Target, 7,8-dihydroneopterin aldolase from Bacilli: MDYIHLNDMEFYGYHGALPEENKLGQRFRLTVSLATDLADAGQTDDLSKTVNYAEVYEMCKRIVEGEAVRLIETVAETIAGTVMTDFAEKVIGVRVVLVKPDPPIHGHYASVAVEIKRGRFS

Starting nanobody, numbered sequentially along its chain: EVQLVESGGGVVQPGGSLRLSCAASGFTFSFYKMYWYRQAAGIERELIASIAGDGGAAYVDSVKGRFTISRDNSENTMYLQMNSLRAEDTGLYYCARYGDSPDDPSVIELYWGQGTLVTVSS

Backbone model:
């Protein structure tokens, strides 16, 4: 299975269950991995046979910088669902890792993250 | 026991400056995002700034450019440098952090200091 990775994209967003997160915002770090067959595009040097990752980046930016929701699980689900809908011609599976590097409560960890997989992602 | 002790308040003329301090104890200070709030008479406490454990700062629009939040993790102290003070900045200033409720660990609540009074008057 071949993959396109958009690694460690950084956005500023207002998602969170706490009023301070909604008011002041914080940085989020996002990795999106697309399960897709790259052989034909690579063998033919044909842009039309691969996924336009600039479009994926702009979709991610729109969601993470957009309307605030409470849970980063919800943000990740929205990203995964939009990938599986809008890029369905070439993408058969998606992995989303969304990190909140500066959570209000750190405890004994450096950050909080969710990882989800949708479609035919191994 | 978690303790937050604010200091540095006083009386200052409009356009003046003050530096507030928040001394923290009873927890691993560097693990927590910290907040400054203020409260004018007859008004609810207003969030004004936050600072992540690594020093990343955010501000509400009303203080952006005039106030600077900072922290010294080796001294367990947060600071608020207030410049170009205005009459509307008068109030009690509180430092705060989030933590679990001692009565119900599933409830996240904000812990406050006792506040330090800032008066801006001619």
């Amino acid at each position: 299975m071949d993959y396109i990775h958009l690694n460690d994209m950084e956005f500023y967003g207002y998602h969170g269950a706490l009023p301070e997160e909604n008011k002041l915002g914080q940085r989020f770090r996002l990795t999106v991995s697309l399960a897709t067959d790259l052989a034909d595009a690579g063998q033919t040097d044909d842009l039309s046979k691969t996924v336009n990752y600039a479009e994926v980046y702009e979709m991610c930016k729109r969601i993470v910088e957009g309307e605030a929701v409470r849970l980063i699980e919800t943000v990740a689900e929205t990203i995964a669902g939009t990938v599986m809908t809008d890029f369905a011609e070439k993408v058969i599976g998606v992995r989303v890792v969304l990190v909140k590097p500066d959570p209000p409560i750190h405890g004994h960890y450096a950050s909080v993250a969710v990882e989800i997989k949708r479609g035919r992602f191994s | 026991e978690v303790q937050l002790v604010e200091s540095g308040g006083g009386v200052v003329q409009p356009g003046g400056s003050l530096r507030l301090s928040c001394a923290a104890s009873g927890f691993t200070f560097s693990f927590y995002k910290m907040y400054w709030y203020r409260q004018a008479a007859g008004i609810e406490r207003e969030l004004i700034a936050s600072i992540a454990g690594d020093g990343g700062a955010a501000y509400v629009d009303s203080v952006k450019g005039r106030f600077t939040i900072s922290r010294d993790n080796s001294e367990n102290t947060m600071y608020l440098q207030m410049n170009s003070l205005r009459a509307e900045d008068t109030g009690l200033y509180y430092c705060a952090r989030y933590g679990d409720s001692p009565d119900d660990p599933s409830v996240i609540e904000l812990y406050w200091g006792q506040g330090t009074l800032v008066t801006v008057s001619s």

All structures and binding effects below were predicted by a model, and experiments might show otherwise.

## Variant 1: Y59A

Binder Y59, in CDR2, only grazed target L24. Replacing it with alanine left computed binding about level, so the starting design remained the reference, the best design so far. A59 made the same marginal contact, suggesting that the ring had contributed little.

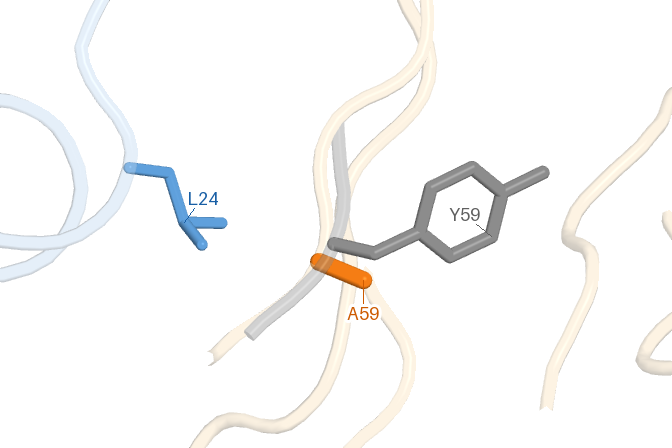
Y59A beside target L24, with the old side chain in gray, the new one in orange and the target in blue. Dashes in these pictures mark polar contacts in a single prediction; the text counts only contacts that most of the models share.

## Variant 2: D54K

This substitution reversed the charge of CDR2 residue D54, which formed a salt bridge with target R27 but lay near the similarly charged target D102. The variant ranked alongside the reference and was not kept. K54 merely brushed target A110, while binder F31 traded its backbone hydrogen bond with target H106 for packing. Losing an attraction and a repulsion together may have balanced out.

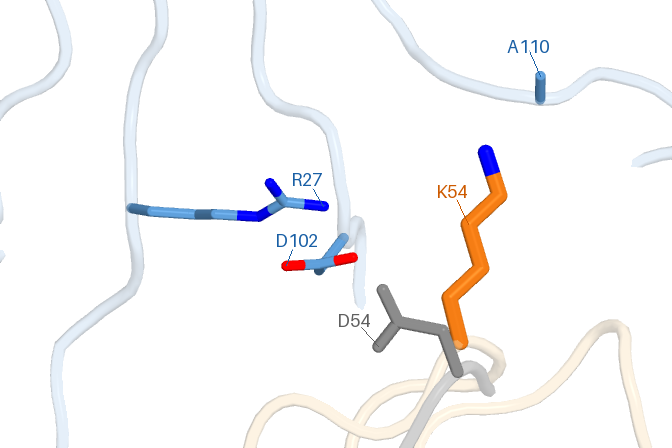
D54K with target R27, D102 and A110.

## Variant 3: F31V+Y35L+Y98N

In CDR1, F31 shared a backbone hydrogen bond with target H106 and rested against G107 and H108, while Y35 contacted target E20. In CDR3, Y98 lay against target L18, E20, P104 and I105 and hydrogen-bonded to E20. With all three replaced, computed binding fell sharply. The model could not place the nanobody reliably; lost aromatic packing was a plausible cause, though the individual effects were not separated.

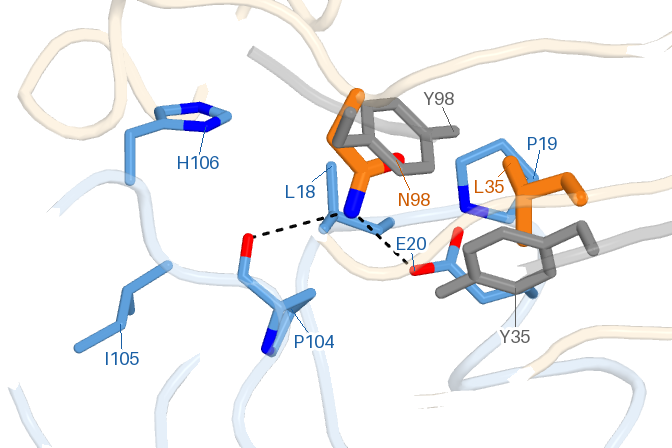
Y35L and Y98N with target L18, E20, P104 and I105.

## Variant 4: D54Y

Tyrosine replaced the CDR2 aspartate that paired with target R27 near D102. The change was computed to be roughly neutral and was not adopted. Y54 found no stable partner on the target, again suggesting that the salt bridge offered little net benefit.

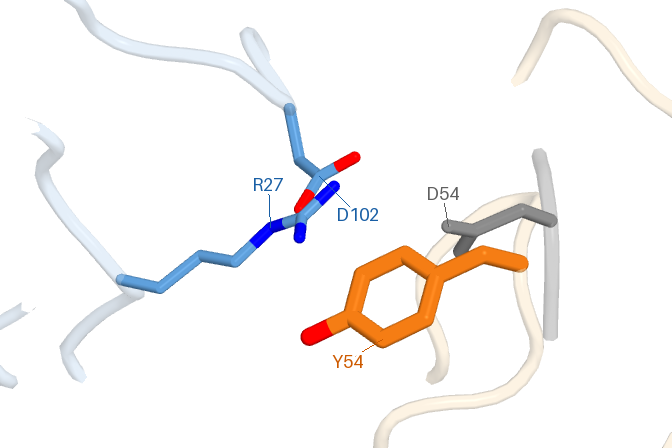
D54Y with target R27 and D102.

## Variant 5: Y59E

Binder Y59, in glancing contact with target L24, became glutamate. By the model, the variant was about as likely to bind as the reference, which stayed. E59 still skimmed L24, consistent with a tolerant, peripheral position. Binder F31 lost its backbone bond to target H106 and its contact with G107 at no evident net cost.

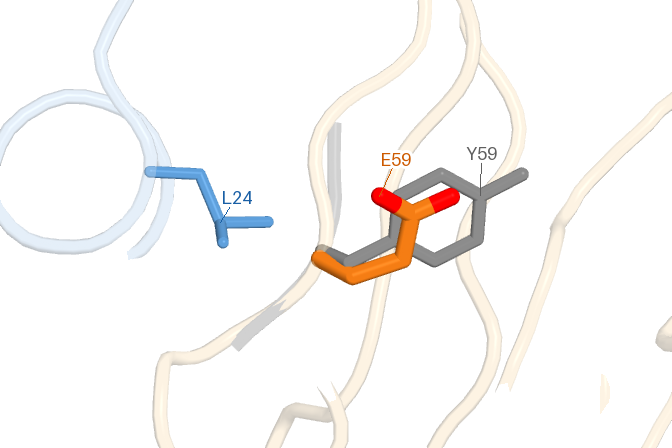
Y59E next to target L24.

## Variant 6: Y98K

Lysine replaced CDR3 residue Y98, which spanned target L18, E20, P104 and I105. The substitution was predicted to diminish binding greatly, and no dependable binding geometry emerged. Although lysine could in principle pair with E20, it probably could not replace a broad ring that covered nonpolar side chains while also supplying a hydrogen bond.

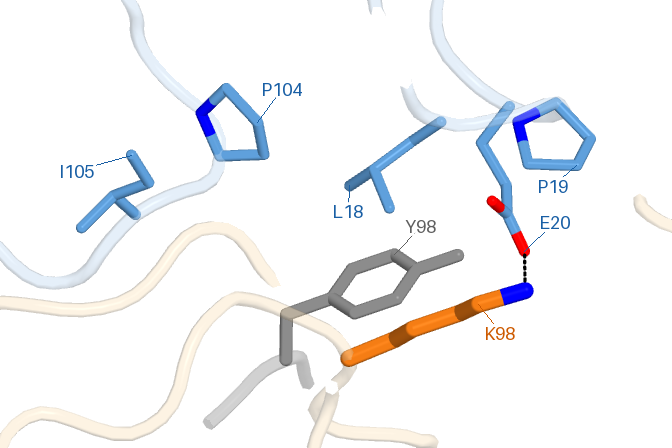
Y98K among target L18, P19, E20, P104 and I105.

## Variant 7: Y32R+A52R+G99E

Three binder positions acquired charges. Y32 (CDR1) had lightly touched target P104, I105 and H106, A52 (CDR2) had packed against target D102, and G99 (CDR3) had grazed target I105. The variant ranked far lower than the reference. Its placement was too uncertain to assign contacts or single out a cause, though long, charged side chains may have been hard to accommodate.

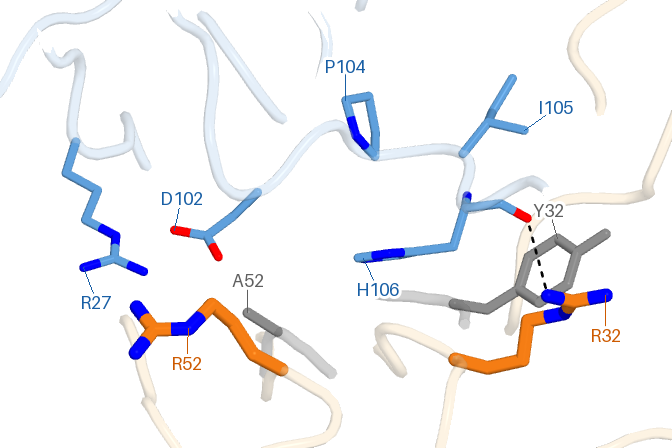
Y32R and A52R with target R27, D102, P104, I105 and H106.

## Variant 8: Y32Q

Binder Y32, loosely adjoining the target loop from P104 to H106, became glutamine. Computed binding went up, and this variant became the reference. Q32 hydrogen-bonded to the backbone of target P104, while binder F31 packed against target H106, giving up their backbone bond and its contact with G107. The flexible amide likely reached a backbone group that the rigid ring had not engaged.

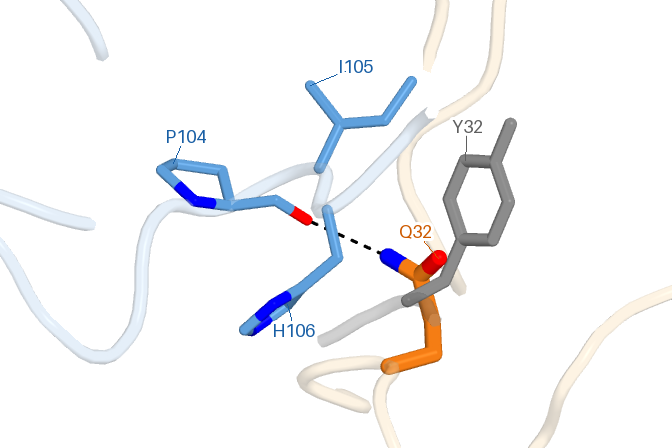
Y32Q with target P104, I105 and H106.

## Variant 9: A52E+D100T+V107T

Of the binder residues replaced, A52 sat against target D102, D100 in CDR3 brushed target I105, and V107, also in CDR3, had no consistent contact. The combination was computed to be strongly unfavorable and gave no trustworthy model of the complex. Repulsion between E52 and target D102 may have contributed, as may an altered CDR3 conformation.

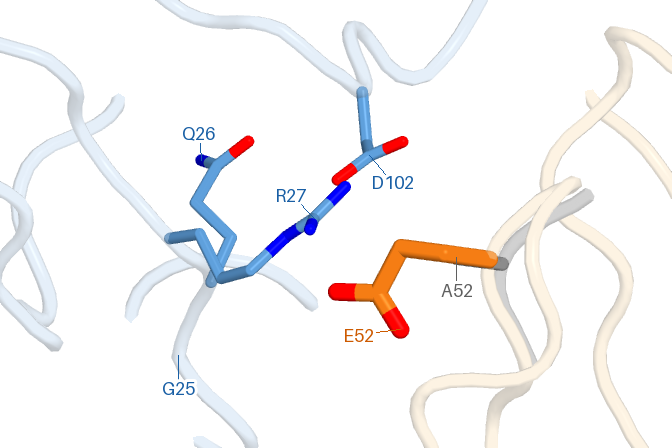
A52E with target G25, Q26, R27 and D102.

## Variant 10: K33V+A52E+D100P

CDR1 residue K33, which contacted target D102 and hydrogen-bonded to its backbone, was replaced along with A52, another neighbor of D102, and D100, at the edge of target I105. The model rated this variant less likely to bind. V33 touched target D102 and P104 without the hydrogen bond, P100 grazed target H106, and binder F31 regained target G107. E52 formed a salt bridge with target R27 but also lay against D102. That repulsion and the lost hydrogen bond may have outweighed the gains, although no substitution was isolated.

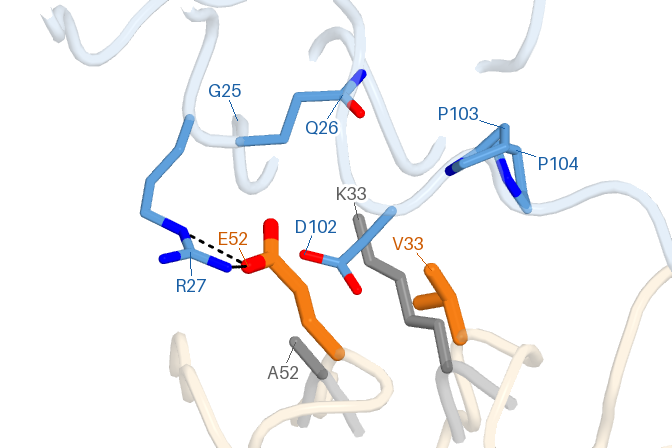
K33V and A52E with target R27, D102, P103 and P104.

## Variant 11: Y35P

Proline took the place of CDR1 residue Y35, which rested against target E20. Computed binding dropped steeply, leaving the nanobody's position unresolved. The likely causes were loss of the ring and distortion of the local backbone, since proline restricts conformation and lacks an amide hydrogen.

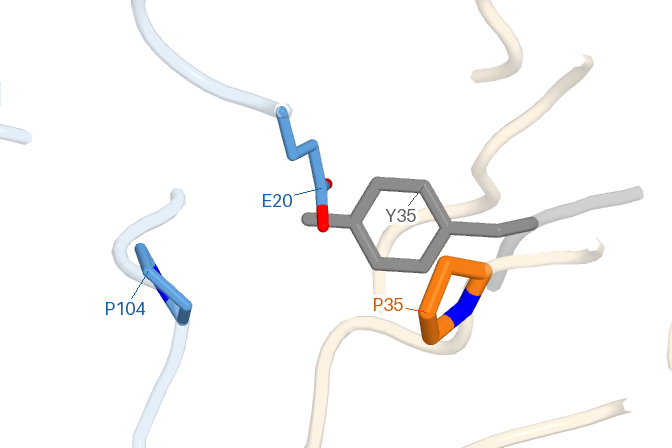
Y35P with target E20 and P104.

## Variant 12: A52V

Binder A52, in contact with target D102, was enlarged to valine. The variant ranked higher and became the reference, now carrying Y32Q+A52V. V52 kept the contact, and binder D54 no longer lay close to D102. Fuller packing by an uncharged side chain, with less repulsion nearby, could explain the gain.

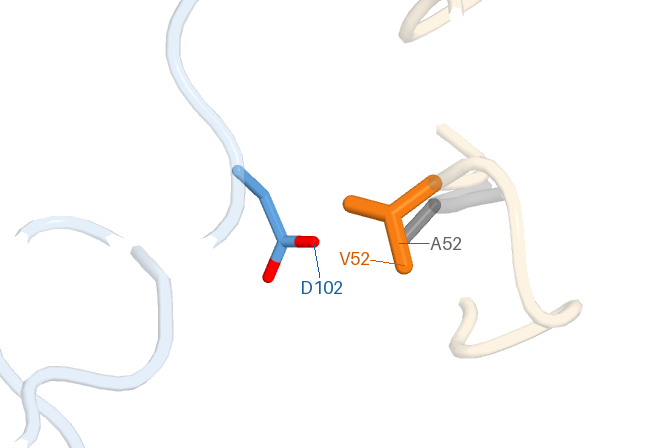
A52V beside target D102.

## Variant 13: K33N

Asparagine replaced binder K33, which lay along target D102 and bonded to its backbone. By the model, binding became much less likely. N33 hydrogen-bonded to the backbone of target D102 and P103 and touched P104, but binder Q32 lost its bond to P104, and binder D54 was again near D102. The new bonds apparently did not compensate for these changes or for removing a positive charge beside an acidic target residue.

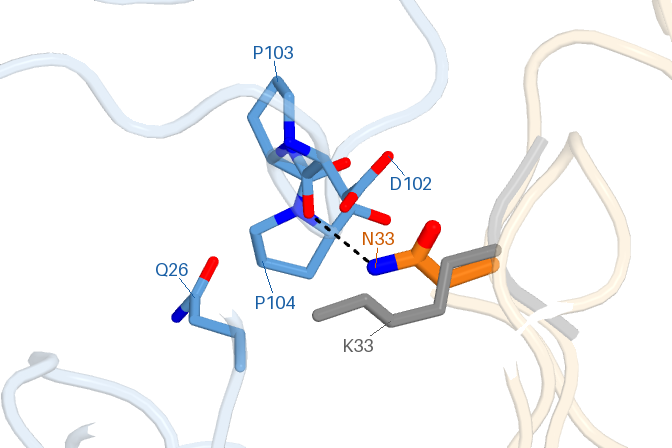
K33N with target Q26, D102, P103 and P104.

## Variant 14: V52D

Binder V52, packed against target D102, became aspartate. This was predicted to diminish binding, so valine was retained. D52 preserved the contact but placed a negative charge beside D102, as binder D54 now did too. The repulsion probably outweighed a new contact between binder K33 and target P104.

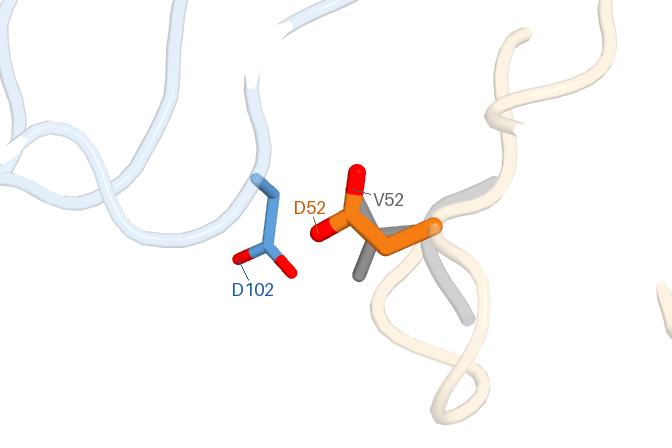
V52D beside target D102.

## Variant 15: S30N+F31R+G56F

Binder S30 (CDR1) and G56 (CDR2) had no persistent target contacts, whereas F31 engaged target H106 through packing and a backbone hydrogen bond. Replacing all three was predicted to boost binding, and the substitutions were kept. N30 remained unengaged, R31 retained only the packing with H106, and F56 settled against target Y12 and R27. An aromatic ring suits the flat faces of tyrosine and arginine, but the gain could not be credited to any one substitution.

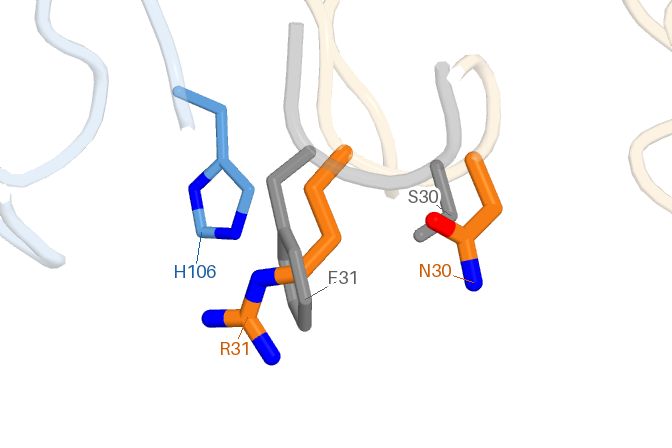
S30N and F31R with target H106.

## Final design

The best design carried S30N+F31R+Y32Q+A52V+G56F. It ranked far higher than the starting nanobody, and its interface was predicted with moderate confidence.

Final sequence: EVQLVESGGGVVQPGGSLRLSCAASGFTFNRQKMYWYRQAAGIERELIASIVGDGFAAYVDSVKGRFTISRDNSENTMYLQMNSLRAEDTGLYYCARYGDSPDDPSVIELYWGQGTLVTVSS

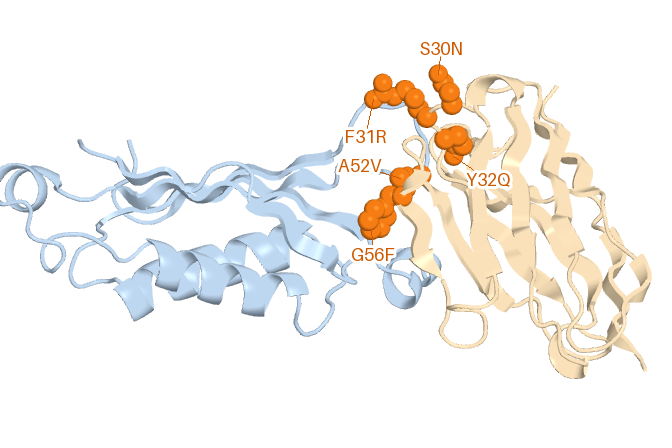
The final complex, with the target in pale blue, the binder in pale orange and side chains that differ from the start as orange spheres.

## What the predictions favored

The predictions favored an aromatic core around target E20. Binder Y98 linked E20 to the nonpolar target residues L18, P104 and I105, with Y35 alongside, and every variant that replaced either tyrosine ranked far lower. Other binder contacts persisted but were never varied: framework Y37 hydrogen-bonded to E20, L47 and V60 lay against the target helix bearing K23, and CDR3 residue I108 touched target I105.

Along the target loop from D102 to H106, the model preferred glutamine at binder position 32 to reach the backbone, and a compact nonpolar valine at 52. Lysine at 33 fared much better than asparagine, although it was not among the final design's main contacts. Phenylalanine at 56 extended the interface to target Y12 and R27, and arginine at 31 maintained contact with H106, but both were assessed only in combination. Binder positions 54 and 59 tolerated the substitutions tried.

The predictions argued against removing the core tyrosines, placing an acidic residue at binder position 52 beside target D102, or adding several charges at once near that loop. A new salt bridge or hydrogen bond did not guarantee higher computed binding when it came with repulsion or the loss of a neighboring bond.